# Nanobody variants against a gammaproteobacterial peptidylprolyl isomerase

A binder at this site on a peptidylprolyl isomerase from Gammaproteobacteria has to suit two kinds of surface at once. Glycine-rich loops present polar backbone groups, which are costly to bury without a hydrogen-bond partner, while the aromatic and aliphatic side chains beside them offer nonpolar surface to cover.

Target sequence: MKSCDLPVIDNSTIEICQDKVVRLGFRVTDQQNGHLLQYGDDLVYLHGGYGGAFPKIEQAIQGCRVGDQISVSLSPEEGYGQHNPELVIELPGEAFSGELPHTGEAVDGQLPDGSSMTFTVSEVSGESIRMDGNHPFAGKYLAFDFEVLEVRSSTSAERSAGYAFDGMLNC

Starting nanobody sequence: EVQLVESGGGLVQPGRSLTLSCAASGFISSIYRVGWYRQAPGKQRELVAAIHRDRIYYADSVKGRFTISRDNAKNSIYLQMNSLRPEDTALYYCAAHKEGMTNEFYWGQGTQVTVSS

This is the structural model for those sequences.
């Protein structure tokens, strides 16, 4: 990514480039069924390959300014990764005391190797509960629609840390 | 999804050392940003140290005394804390999030560090 030249005075004209902090409004759609998966206005990241946004998103947003709208499609490999079947377990209903969990419910559990994780119940079929430890967007082709809401210069502390402080829990 | 479990906290005298460990369940690759946070009673949680790829950050209050490291083969994150002071007393949390979306964090339950004579 190119380094920015001198900062501009008018924030509405500041370009997104290396070491800018960017806030985006976003919508995420499943490309294969058209369902809206997520939306918000709270994606804040340090631009320039620090990992605050997927690389393809950073490439598409480079050079944009407040008010610009950008659409980006991501394959699973460009985004949340392929679905990993080793993170799926099935338990009999007898493994649950009381009411069976519902599809979409978060359940703490263990993989066969004994390691703990949080699963999402993906299927309930009378006698069997399927639980999935993958990210909900794993394996999906995603359409992102962005609006650039803010662009500012980063601080030396943010560049040293490699992330924008607005996007994390800090004092 | 990822779960994080911290260990290694305890009661120690000022000037002593502790090593905190954070074991991750589920895969954490080098593209995860990882860090240690701490929260003393009645105070806000603060970032203590972080690693992302080849970048390391330390809060000014711990520079030169604390060292963060990660071992991707063991799926673990460590915080070596030397020359401990009473003001380092806090509940220490491990945190991680995957590249691409900065608002998706995974947190541990915390491990208590108490520094007193």
């Amino acid at each position: 990514m190119k380094s920015c030249d001198l900062p501009v005075i008018d924030n509405s004209t500041i370009e997104i480039c290396q070491d800018k902090v960017v806030r985006l409004g976003f919508r995420v759609t499943d490309q294969q069924n058209g369902h809206l998966l997520q939306y918000g206005d709270d994606l804040v990241y340090l631009h320039g390959g620090y990992g605050g946004a997927f690389p393809k998103i950073e490439q598409a947003i480079q050079g944009c300014r407040v008010g610009d709208q950008i659409s980006v499609s991501l394959s699973p490999e460009e985004g949340y990764g392929q679905h990993n079947p080793e993170l799926v377990i099935e338990l009999p209903g007898e493994a649950f005391s009381g009411e069976l969990p519902h599809t979409g419910e978060a359940v703490d559990g263990q993989l066969p190797d004994g390691s703990s994780m949080t699963f999402t119940v993906s299927e309930v079929s009378g006698e069997s509960i399927r639980m999935d430890g993958n990210h909900p967007f794993a394996g999906k082709y995603l359409a992102f629609d962005f609006e650039v809401l803010e662009v500012r210069s980063s601080t030396s502390a943010e560049r040293s840390a490699g992330y924008a402080f607005d996007g994390m829990l800090n004092c | 999804e990822v779960q994080l479990v911290e260990s290694g906290g305890g009661l120690v005298q000022p000037g002593r050392s502790l090593t905190l460990s954070c074991a991750a369940s589920g895969f954490i690759s080098s593209i995860y940003r990882v860090g240690w946070y701490r929260q003393a009673p009645g105070k806000q949680r603060e970032l203590v140290a972080a690693i992302h790829r080849d970048r390391i950050y330390y809060a000014d209050s711990v520079k030169g005394r604390f060292t963060i490291s990660r071992d991707n083969a063991k799926n673990s994150i460590y915080l070596q804390m030397n020359s401990l002071r009473p003001e380092d007393t806090a509940l220490y949390y491990c945190a991680a999030h995957k590249e691409g979306m900065t608002n998706e964090f995974y947190w541990g339950q915390g491990t208590q560090v108490t520094v007193s004579s």

Every effect on binding described here is calculated from modelled structures, and neither structures nor effects have been measured. Residues are numbered sequentially along each chain, not by an antibody scheme. Each trial alters the reference, meaning the best design so far, and is compared with it.

Trial 1. Ala50Trp puts a large ring into the binder's CDR2, where alanine only grazes the target's Tyr163. Computed binding goes down, and alanine stays. The variant cannot be placed reliably on the target, but a likely explanation is that tryptophan needs more room than exists beside Tyr163.

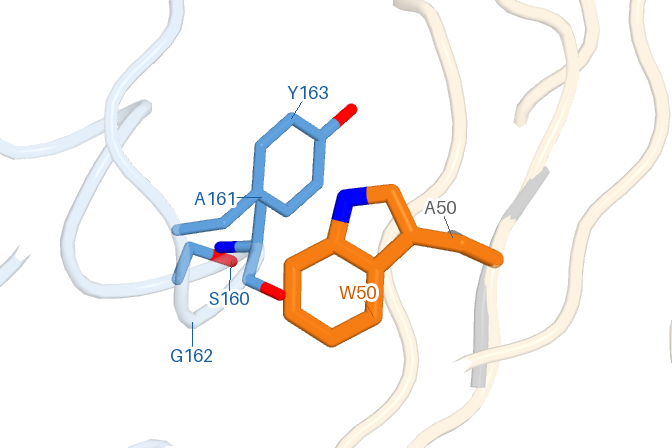
Ala50Trp laid onto the reference pose near target Gly162 and Tyr163, with the old side chain gray, the new one orange and target residues blue. Dashes in these pictures mark polar contacts in a single prediction; the description keeps to bonds found in a majority of the models.

Trial 2. Met101Leu and Phe105Leu both alter CDR3, where Met101 rests against the target's Phe26, Leu43 and Tyr80, and Phe105 against its Met168. The pair comes out behind in the prediction and is dropped. No dependable complex emerges. Both positions remain nonpolar, which suggests that shape or reach matters, though the cost cannot be assigned to either one.

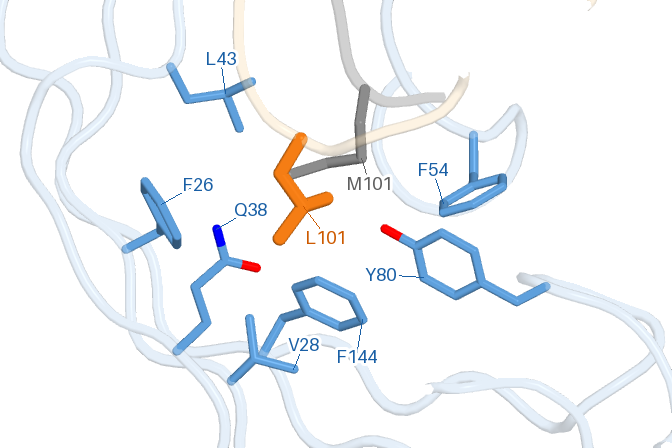
Met101Leu among target Phe26, Leu43, Phe54, Tyr80 and Phe144.

Trial 3. Tyr57Leu in CDR2 comes with Asn103Ser in CDR3. The tyrosine lies against target Ala161 and Phe165, and the asparagine hydrogen-bonds to target Asp42. The result is a predicted loss, so the reference stands. The new contacts are uncertain. Leucine may cover less surface than the ring, serine may fall short of Asp42, or both.

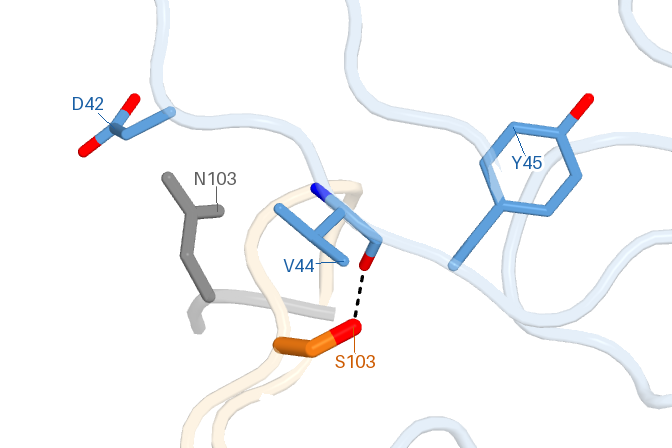
Asn103Ser beside target Asp42, Val44 and Tyr45.

Trial 4. Arg53Lys exchanges one positive side chain for another at a CDR2 position that just brushes target Gly49. Computed binding is essentially unchanged, and the reference keeps arginine. Lysine makes no lasting contact with the target, and there was probably little to lose.

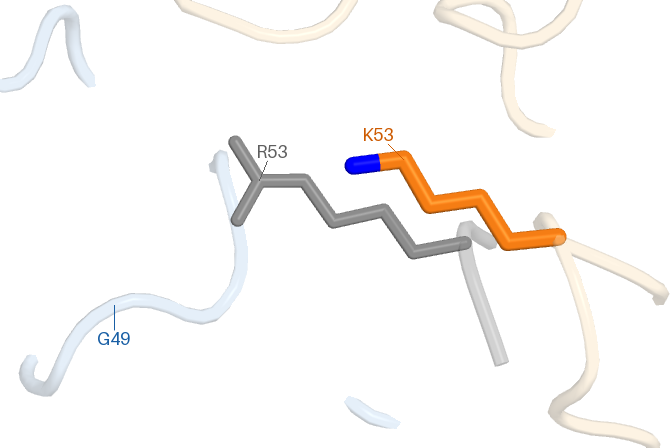
Arg53Lys near target Gly49.

Trial 5. Arg55Lys and Glu104Asp each keep a charge while shortening its carrier. In CDR2, Arg55 leans on target Tyr50 and hydrogen-bonds to the backbone of target Arg159, while Glu104 in CDR3 touches and hydrogen-bonds to target His135. The variant is predicted to bind more weakly and is set aside. Its position on the target is unresolved. Charge alone seems insufficient for at least one of these contacts, perhaps because hydrogen bonds depend on distance and angle.

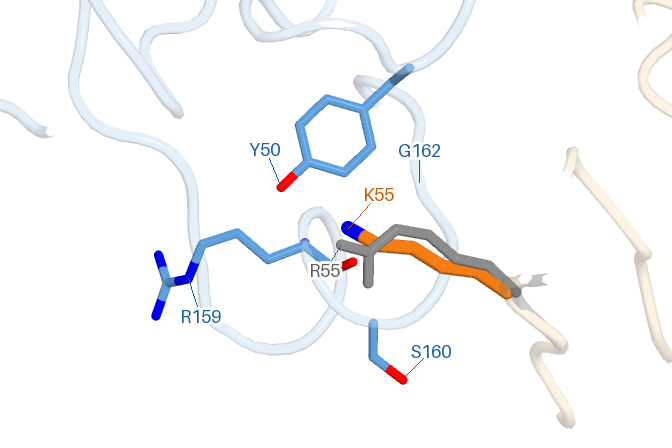
Arg55Lys laid onto the reference pose, with target Tyr50, Arg159, Ser160 and Gly162.

Trial 6. Met101Phe offers an aromatic ring to the target's Phe26, Leu43 and Tyr80, which the binder's methionine contacts. This is a poorer predicted binder, and methionine is retained. The modelling gives no trustworthy arrangement. A flexible, unbranched chain may fit among these residues in a way that a rigid ring cannot.

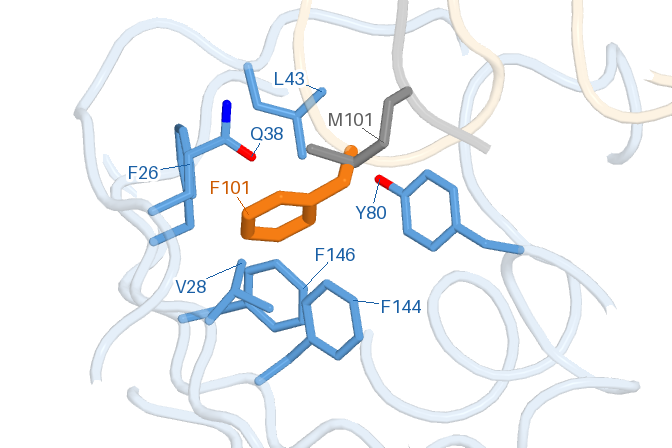
Met101Phe with target Phe26, Leu43, Tyr80, Phe144 and Phe146.

Trial 7. Arg33Lys changes a CDR1 residue that lies against target Tyr163 and hydrogen-bonds to the target backbone at Tyr50 and Gly162. Computed binding falls, so arginine remains. The lysine's contacts cannot be established. Arginine's broad guanidinium group can bridge separate backbone carbonyls, and lysine's single amine is plausibly less able to span them.

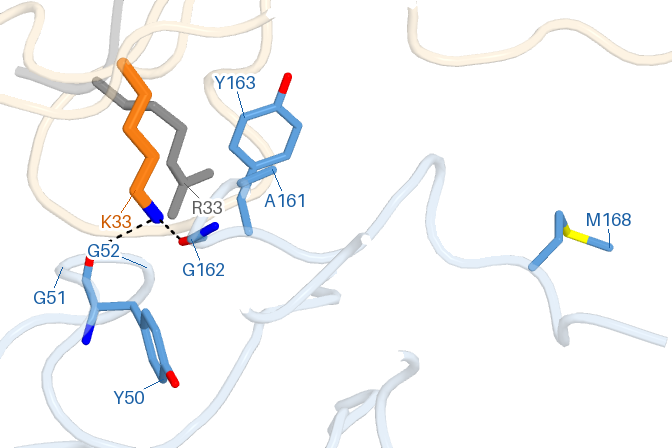
Arg33Lys near target Tyr50, Gly162 and Tyr163.

Trial 8. Phe105Tyr adds a hydroxyl to the CDR3 ring that sits on target Met168. Computed binding goes up, and this variant becomes the reference. Tyrosine keeps the Met168 contact and also meets target Gly167. Elsewhere, binder Tyr37 gains a hydrogen bond to target Tyr163, and binder Tyr57 reaches target Ala157. The hydrogen bond to the backbone of target Ser116 passes from binder Ser25 to the backbone of binder Gly26, while binder Met101 loses touch with target Phe26 and Tyr80. The benefit may come from this wider resettling, since no hydrogen bond from the new hydroxyl to the target appears.

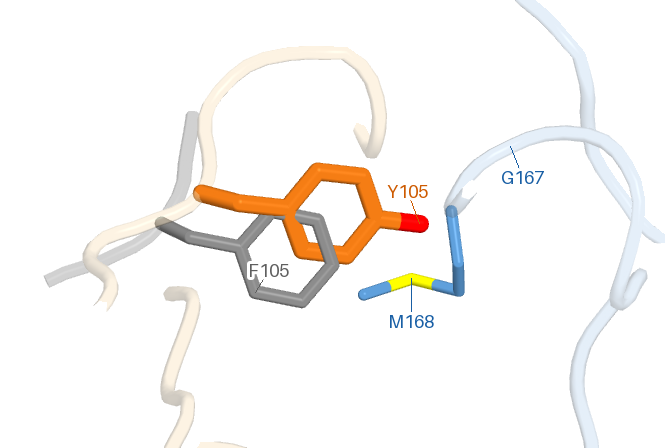
Phe105Tyr beside target Gly167 and Met168.

Trial 9. Met101Leu is now made alone, in a reference whose methionine nestles against target Leu43, Phe54 and Phe144. The predicted loss is large, and the change is discarded. No convincing bound structure results. Together with the phenylalanine trial, this suggests that nonpolar character is not enough here, and that methionine's length and flexibility matter.

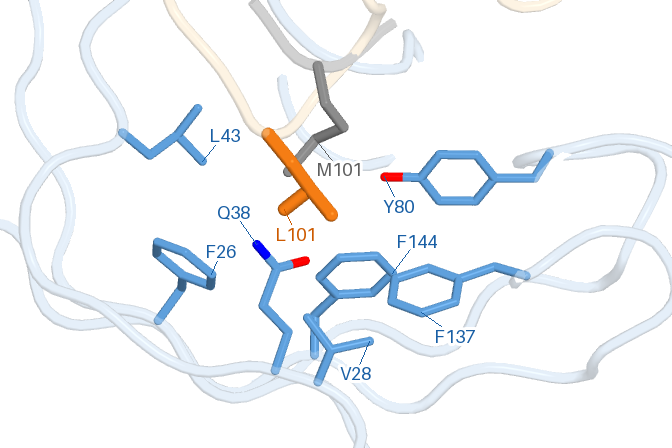
Met101Leu with target Phe26, Leu43, Tyr80, Phe137 and Phe144.

Trial 10. Gly26Arg adds a long, charged side chain in CDR1, where glycine shares a backbone-to-backbone hydrogen bond with target Ser116. The variant comes out behind in the prediction, and glycine stays. Its placement is unclear. Arginine may crowd the neighbouring target strand or disfavor a backbone shape that glycine adopts easily.

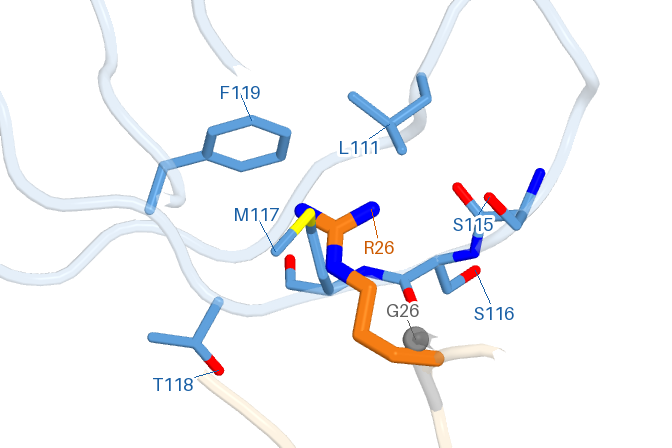
Gly26Arg laid onto the reference pose, near target Ser115, Ser116, Met117 and Thr118.

Trial 11. Arg33Thr and Arg55Ala remove two binder arginines. Arg33 contacts target Tyr163 and bonds to the target backbone at Tyr50 and Gly162. Arg55 contacts target Tyr50 and Ala161 and bonds to the target backbone at Arg159. Computed binding drops sharply, and neither change is kept. The complex is too uncertain to inspect, but such short side chains probably cannot reach the same backbone groups. How the loss divides between them is unknown.

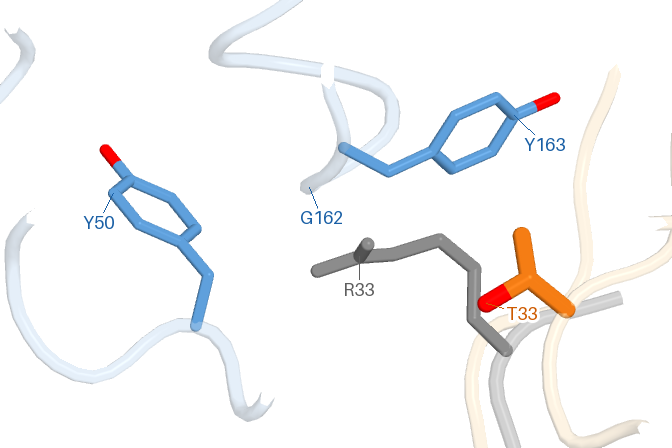
Arg33Thr with target Tyr50, Gly162 and Tyr163.

Trial 12. His52Ile places a branched, nonpolar side chain in CDR2, where histidine at this stage makes only glancing contact with target Tyr50. The variant is predicted to bind more weakly, leaving the reference as it is. It has no reliable bound model, and the histidine's faint contact does not explain the loss.

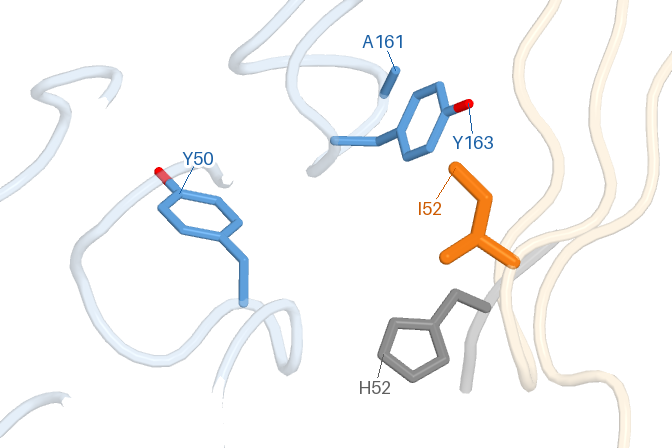
His52Ile near target Tyr50, Ala161 and Tyr163.

Trial 13. Gly100Pro constrains CDR3 at a glycine whose backbone hydrogen-bonds to the target backbone at Gly51, Ala53 and Phe54. The predicted gain is large, and the variant becomes the reference. Proline presses against target Gly52 and Phe54, and the nanobody shifts on the site. Binder His52 now touches target Gly162 and bonds to its backbone, and binder Phe27 meets target Thr118. Hydrogen bonds are lost from binder Gln3 to target Asp108 and Thr118, and from binder Gly26 to target Ser116. Added nonpolar contact, a stiffer loop or the new seating may outweigh those bonds.

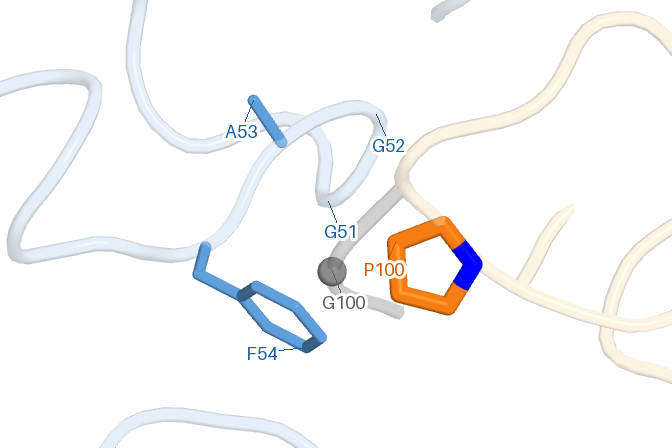
Gly100Pro beside target Gly51, Gly52, Ala53 and Phe54.

Trial 14. His52Ala removes a binder ring that now lies against target Gly162 and Tyr163 and hydrogen-bonds to the target backbone at Tyr50 and Gly162. This is a much poorer predicted binder, so histidine is kept. Where the variant would sit is unresolved. Neither alanine nor the earlier isoleucine offers a flat ring or a hydrogen-bonding side chain, which could account for both results.

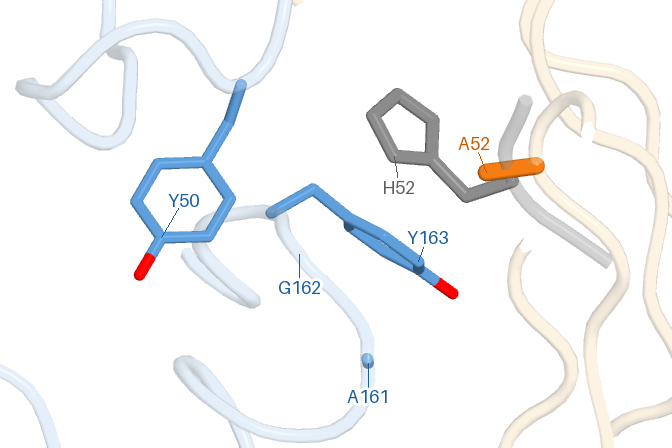
His52Ala laid onto the reference pose, with target Tyr50, Ala161, Gly162 and Tyr163.

Trial 15. Ser30Asn in CDR1 accompanies Pro100Val in CDR3. The serine has no persistent contact with the target, and the proline touches target Gly52 and Phe54. The pair comes out ahead in the prediction, and both changes are carried forward. Asn30 also stays free of steady contact, while Val100 rests on target Ala53 and Phe54. The backbone of binder Glu1 bonds to target Thr118, binder Lys98 meets target Cys171, and binder Arg53 moves its hydrogen bond along the target backbone from Tyr50 to Gly51. Binder Phe27 leaves target Thr118, and binder Met101 loses a backbone bond to target Gly52. Valine's location makes it the likelier cause, which would mean proline's ring is not essential, but neither change is tested alone.

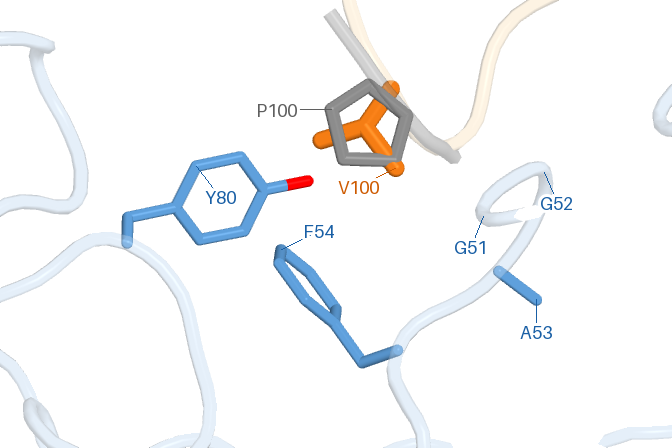
Pro100Val with target Gly52, Ala53, Phe54 and Tyr80.

The best design overall is the variant from trial 15. It differs from the start by Ser30Asn, Gly100Val and Phe105Tyr, is predicted to bind much more tightly, and has a confidently modelled interface.

Final nanobody sequence: EVQLVESGGGLVQPGRSLTLSCAASGFISNIYRVGWYRQAPGKQRELVAAIHRDRIYYADSVKGRFTISRDNAKNSIYLQMNSLRPEDTALYYCAAHKEVMTNEYYWGQGTQVTVSS

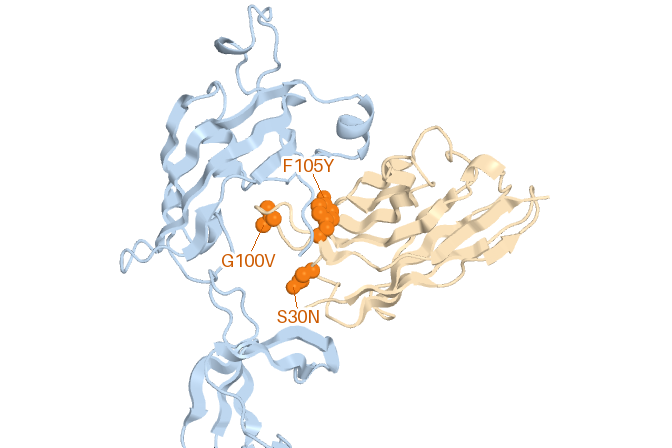
The whole final complex, with the target pale blue, the binder pale orange and side chains that differ from the start as orange spheres.

## What the predictions favor at this site

In CDR3, the predictions favor nonpolar side chains of particular shapes. Binder position 100 does best with a compact one against target Phe54, either proline or valine, the latter tested only alongside Asn30. Position 101 favors methionine over leucine or phenylalanine, and in the final model it lies among target Leu43, Ala53, Phe54, Ile57, Phe144 and Phe146. Position 105 favors tyrosine over phenylalanine, with its ring on target Met168 and its backbone bonded to target Leu169 and Cys171.

Around the target's Tyr50, Gly162 and Tyr163, the predictions favor flat polar groups. Arginine at binder position 33 and histidine at 52 are each supported by single changes, although in the final model His52 holds the hydrogen bonds to the target backbone and Arg33 simply lies against Tyr163. Binder Arg55, Tyr57, Asn103 and Glu104 also line the interface and seem worth keeping, but that evidence comes only from paired changes.

The predictions disfavor bulky replacements for binder Ala50 and Gly26, as well as shorter side chains at polar contacts. Even swaps that preserve charge or nonpolar character tend to lower computed binding when they alter the reach or shape of a residue that is closely engaged with the target.